The nanobody covered a helical face of its target, a DUF6974 domain-containing protein, along with a neighboring strand. Nonpolar side chains lay in the middle of this surface, with charged ones to either side. All structures and effects on binding described here are computed predictions and may be mistaken.

Target sequence: MLINITIQTFISQNELELSVSRWDQVKHEHMPKLHNLGLERYTTSRIWNQKEKHQLAHIFEYKDQNSMEACLPIWGSIEKLWREKITNKTQSFRGVQIDCLDAADTDG

Starting nanobody: QVQLQESGGGLVQAGGSLRLSCAASGRTVSDYVFGWFRQAPGKEREFVATVTRNGGKTVYADFVKGRFTLSRDNAKNMVYLQMNSLKPEDTAVYYCGAVHADYDEDDYELDLYWGQGTQVTVSS

This is the structural model for those sequences.
């Protein structure tokens, strides 16, 4: 499994919350396609412990490298539309999963 | 940077076929993931198909249902979309899109490049 962690930084808290709201409105149009291409899980969180920053963390779990590459044109299309209305910057970190310990697995 | 030029659009009857071509030029074209998108009047641009840079994975939107075939020729920097069994609802402007797959050092954003589009019209 390939893990992508993307930190998205906004100029203000208002822009961050607008981004969250806008995604809520359109995610149903995109997520089925991304899941079919091999996006296994997508998690978003508000980052609260970085002073003077307005940030979201996005965690993408892809089946493999080819699945992540296959999703890139869809994400690129979404990001291009996003930048037209919401000022933001992103930084991405990619890694191959080497372990995954789940609470349910320990009782099995 | 990559530049994209689509061709092969036109008017065709339902049930017919068209082959769209995307000529790519620029640096490191082989490092790009390519996709086809389409946009009907009054609608947002929607995903049709994508092919990874080494050709290891080709993926299609569900509405394609085996009717379209995407391929790439890295020696010629060409991407092709063979469209068979065309339906009136396939009528749209078709865009070739490209994204660099390796964006590790100065990436604050995912750069998507579009061609100018080619019109496909399917009559009943």

The nanobody's framework residues F37 and F47 rested against target I74, and R53 in CDR2 formed a salt bridge with target E69. CDR3 laid L110 and L112 on the helix around target G76 and reached the strand at target T90 to R94. This design served as the first lead.

The first mutant combined N54A, Y108D and L110F and was predicted to bind more weakly than the starting design. Binder position 54 made no lasting contact either way. Y108 had hydrogen-bonded through its backbone to target T90, which aspartate only grazed. F110 kept leucine's helical neighbors but lost the backbone hydrogen bond to target E79, so either CDR3 replacement could have been responsible.

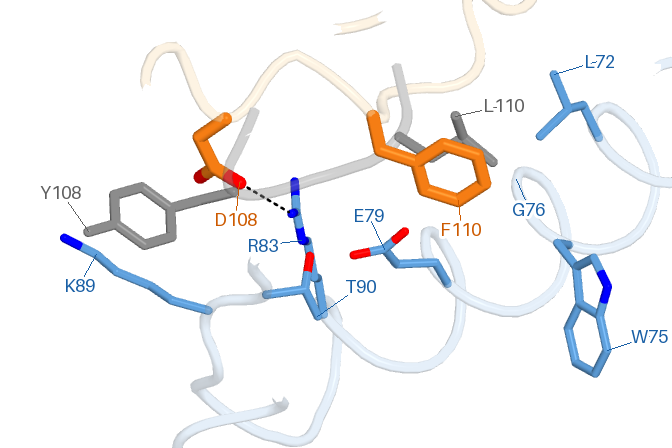
L110F and Y108D near target L72, W75, E79 and T90, with old side chains gray, new ones orange and target residues blue. Each close-up shows one of several predicted models, with close polar atoms joined by dashes; a bond that most other predictions lack is treated as absent in the text.

Pairing K57S with L112E was expected to hurt binding badly. In CDR2, K57 had hydrogen-bonded to target S67 and the backbone of target L37, while L112 had covered target G76 and S77. The mutant could not be placed reliably on the target. Serine may have been too short, or glutamate too costly to bury against the helix.

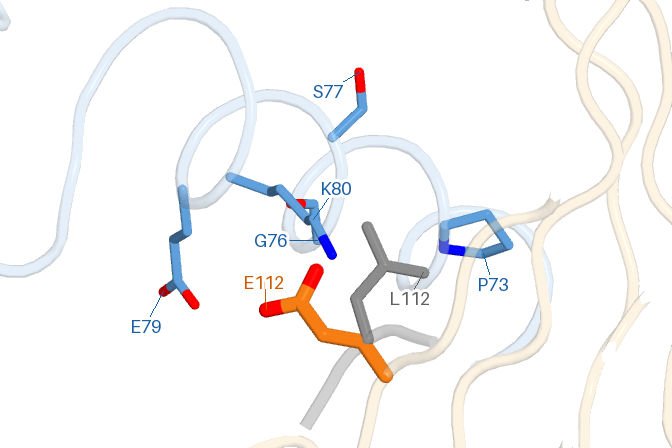
L112E beside target G76, S77, E79 and K80.

With Y108Q and L110V, predicted binding was weaker. Glutamine gave up the tyrosine's hold on target T90, and valine touched target G76 and E79 without reaching L72 or W75. A new hydrogen bond from binder D106 to target Q91 apparently did not compensate, though this mutant could not separate the two replacements.

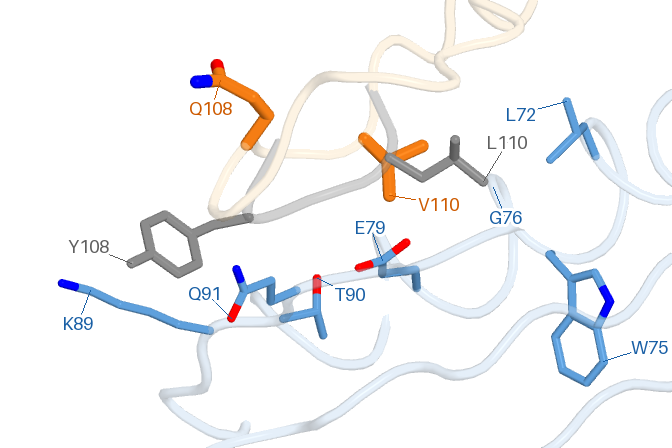
L110V and Y108Q with target L72, W75, E79 and T90.

The mutant carrying V33A, V59Q and L112P was predicted to bind far more weakly. V33 in CDR1 had lain against target E69 and P73, and V59 in CDR2 against target L37. Proline lacks an amide hydrogen and restricts the backbone, which might have disturbed binder position 112 where it had bonded to target K80. No dependable complex emerged to support any one explanation.

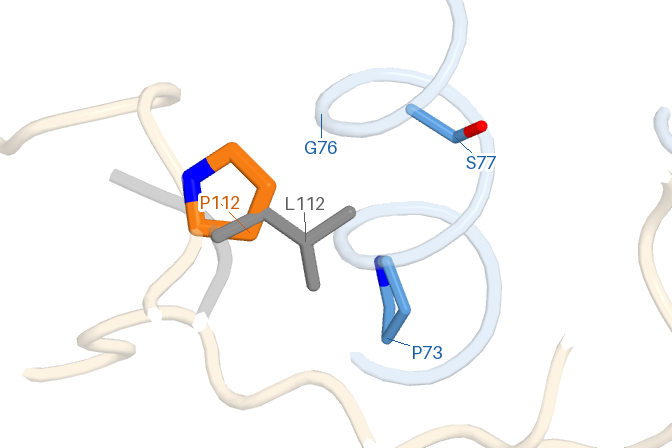
L112P next to target P73, G76 and S77.

On its own, A101L in CDR3 was expected to hurt. Leucine extended alanine's contact with target E69 to M68 and L72, but the backbone hydrogen bond to target R94 disappeared, as did binder Y103's contact with that arginine. In this setting, the extra bulk may have nudged the loop off the strand.

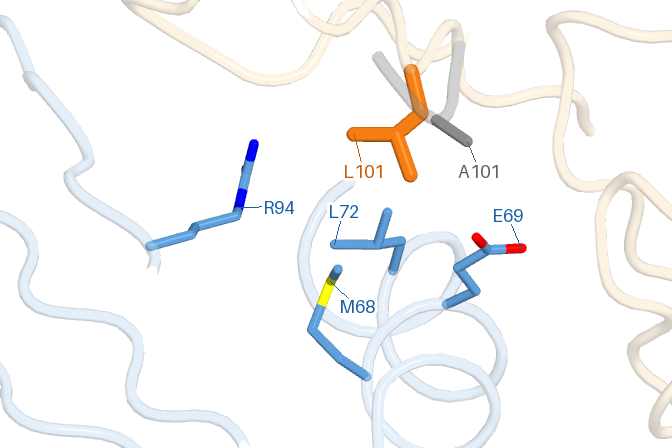
A101L among target M68, E69, L72 and R94.

The single replacement L112T made predicted binding weaker. Threonine still touched target G76 but lost S77 and the backbone bond to K80, and binder L110 came away from target L72 and G76. A smaller, more polar side chain seemed to seat this end of CDR3 less well.

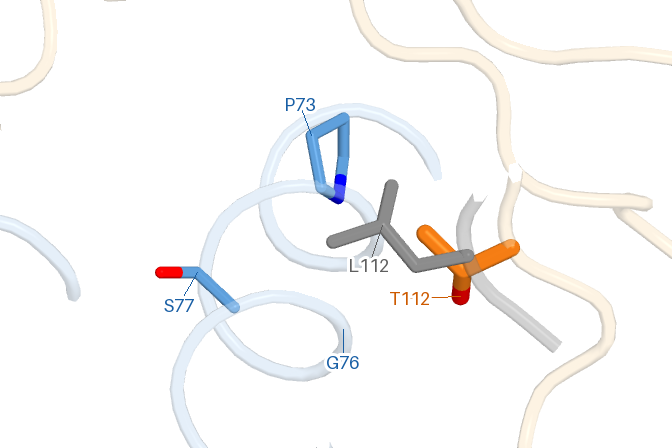
L112T against target P73, G76 and S77.

A mutant with T52V and D106P was predicted to bind more tightly. In CDR2, valine occupied threonine's place against target N66, E69 and A70, offering a similar shape without the hydroxyl. In CDR3, D106 had had no stable partner, whereas P106 leaned on target F93 and made a main-chain hydrogen bond with target S92, although binder A101 lost its bond to target R94. Proline may have steadied the loop along the strand, but neither replacement was tested alone. Both were carried forward in the current lead.

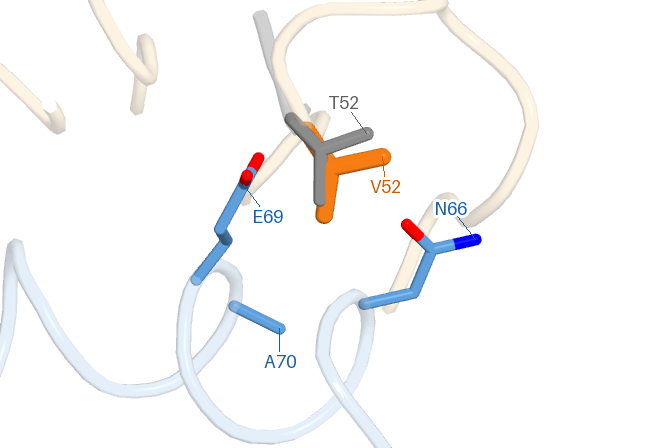
T52V with target N66, E69 and A70.

Adding V52K, K57F and A101K to that lead was expected to hurt greatly. Phenylalanine could not supply K57's hydrogen bonds to target L37 and S67, and long, charged lysines replaced small residues near target E69. Crowding may have outweighed any attraction to that glutamate, but the modelled complex was too uncertain to tell.

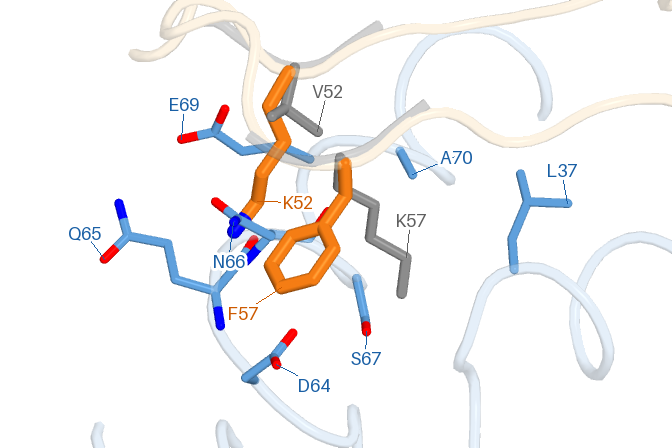
V52K and K57F, overlaid on the earlier design's pose, near target L37, N66, S67 and E69.

After V99P and D107A, both in CDR3, predicted binding was much weaker. V99 had touched target L72, and D107 had hydrogen-bonded to target Q91. Proline could have distorted the base of the loop, and alanine had no polar side chain to offer, but without a trustworthy placement both ideas remained guesses.

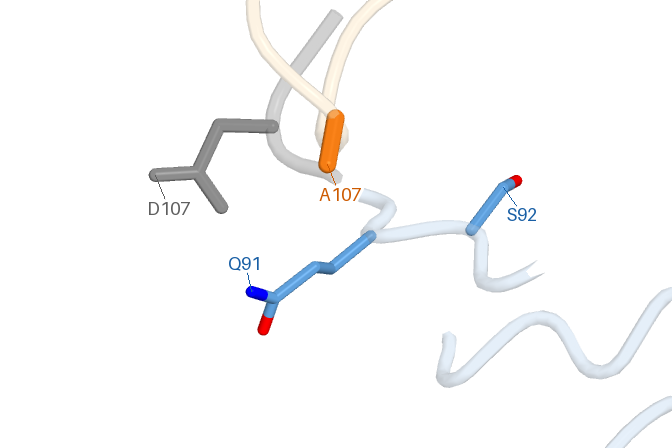
D107A beside target Q91 and S92.

The combination of V33R, P106N and L110V was predicted to bind far more weakly. It put a large charged residue where V33 had met target E69 and P73, removed the proline from beside target F93, and shortened the side chain facing target W75. No clear binding arrangement was found, leaving the cause open.

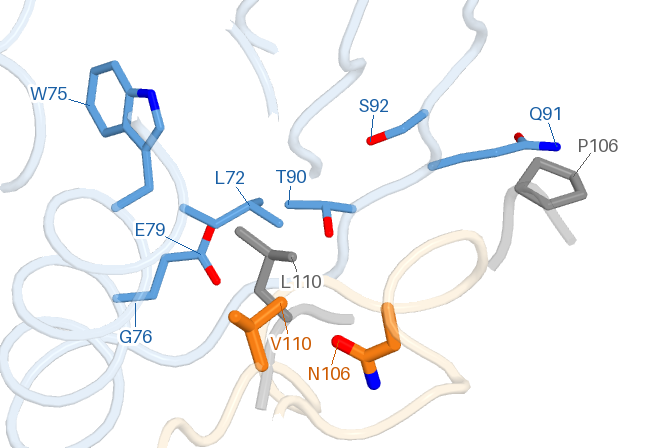
L110V and P106N with target L72, W75, Q91 and S92.

R53H alone was expected to hurt severely. Histidine still touched and hydrogen-bonded to target E69, but arginine's salt bridge was gone, and binder L110 lost contact with target E79. Because histidine is mostly uncharged at neutral pH, the result suggested that this CDR2 position depended on a well-placed positive charge.

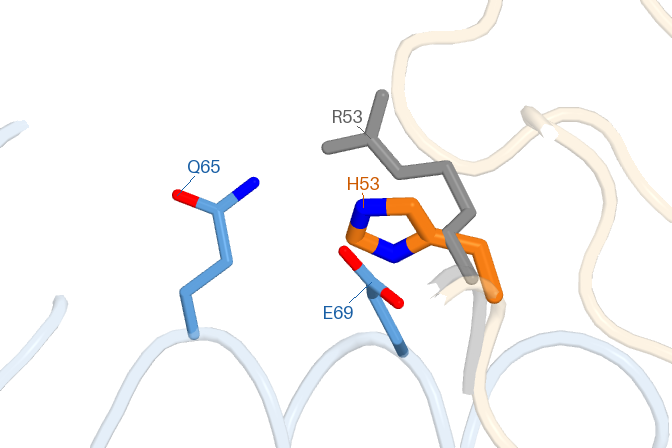
R53H facing target Q65 and E69.

Predicted binding was much weaker for R53K, A101I and P106Q together. Lysine kept the charge yet retained only the backbone bond to target E69, suggesting that arginine's reach and forked tip mattered too. I101 pressed on target L72 and R94, while Q106 stayed against target F93 but lost the main-chain bond to S92. Any of these could have contributed.

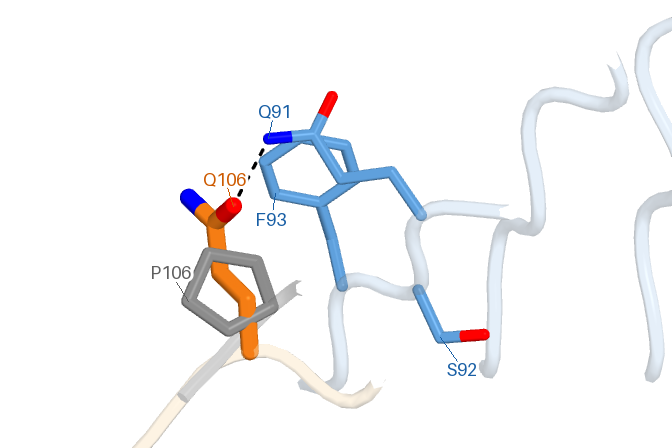
P106Q along target Q91, S92 and F93.

By itself, L110V left predicted binding about the same, and the current lead kept its leucine. Valine preserved the contacts with target L72, W75, G76 and R83 while losing E79, and binder Y103 gained hydrogen bonds to target Q65 and R94. This tolerance suggested that the earlier mutants containing L110V had suffered mainly from their other replacements.

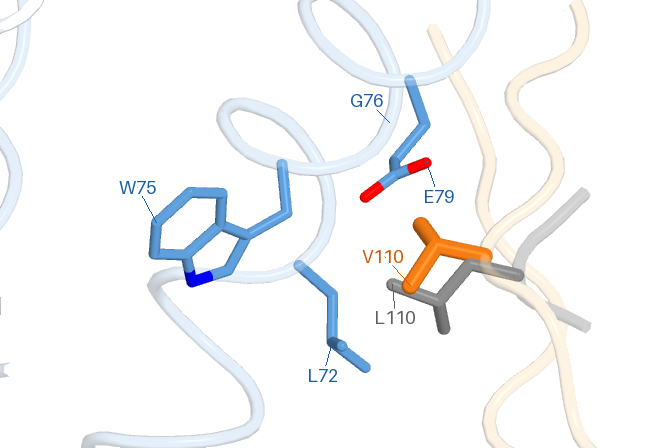
L110V against target L72, W75, G76 and E79.

The CDR2 mutant with V52I, R53G and V59A was predicted to bind much more weakly. I52 and A59 kept their predecessors' partners, but glycine hardly reached target E69, and binder K57 lost its hydrogen bond to target S67. The missing salt bridge was the likeliest cause, consistent with the other replacements of R53.

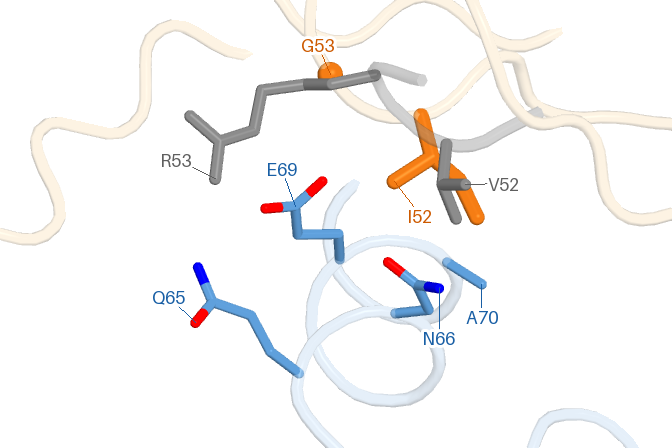
V52I and R53G near target N66, E69 and A70.

L112I was expected to help, and it joined the current lead. Isoleucine kept the contact with target G76 and the backbone bond to K80, while trading S77 for packing against P73 and K80. Threonine also branches close to the backbone and had fared worse, so the benefit probably came from that shape combined with a larger, wholly nonpolar side chain.

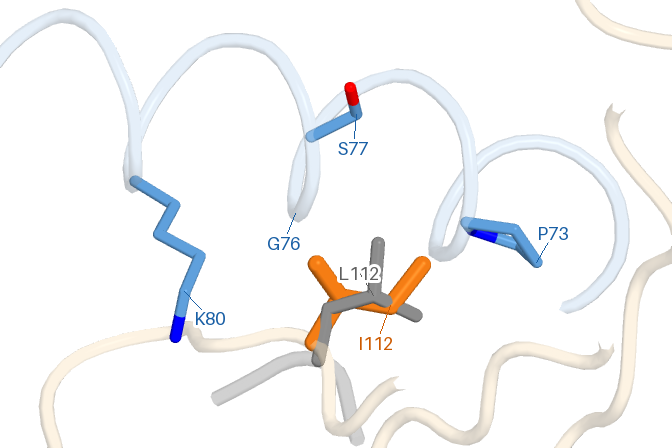
L112I among target P73, G76, S77 and K80.

With K57Y, A101L and Y103D, predicted binding was stronger than for the current lead, and all three were kept. Y57 rested on target N66 without lysine's hydrogen bonds, L101 settled against target E69 and L72 where alanine had made only glancing contact, and D103 left target R94 to brush Q65. Binder D107 gained a main-chain bond to target S92. Since A101L alone had been unfavorable in the starting design, its effect may have depended on its surroundings, or its companions outweighed it. The contacts did not settle which.

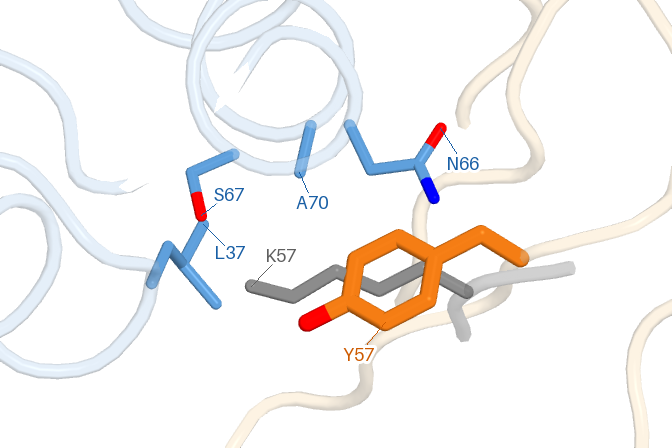
K57Y with target L37, N66, S67 and A70.

That mutant was the best design overall. It carried T52V, K57Y, A101L, Y103D, D106P and L112I and was predicted to bind far more tightly than the start, with a confidently modelled interface.

Final nanobody: QVQLQESGGGLVQAGGSLRLSCAASGRTVSDYVFGWFRQAPGKEREFVATVVRNGGYTVYADFVKGRFTLSRDNAKNMVYLQMNSLKPEDTAVYYCGAVHLDDDEPDYELDIYWGQGTQVTVSS

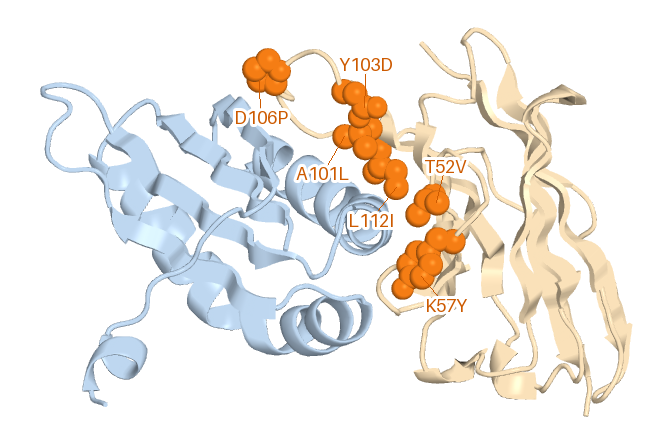
The whole final complex, with the target pale blue, the binder pale orange and side chains that differ from the start as orange spheres.

For this target, the predictions favored nonpolar cover over the helix from L72 to G76, supplied by isoleucine at binder position 112 and leucine or valine at 110. They favored complementary charges on either side, most clearly binder R53 against target E69; in the final model, binder D111 also paired with target K80 and R83, and binder D107 with target R94. The better designs brought the CDR3 backbone to target S92 and a proline at binder position 106 to target F93. That proline, like binder V52, Y57, L101 and D103, was supported only in combination. The predictions argued against replacing R53 or putting a polar residue at 112 and, less directly, against losing Y108, placing proline at 99 or 112, or crowding long cationic side chains into binder positions 33, 52 and 101.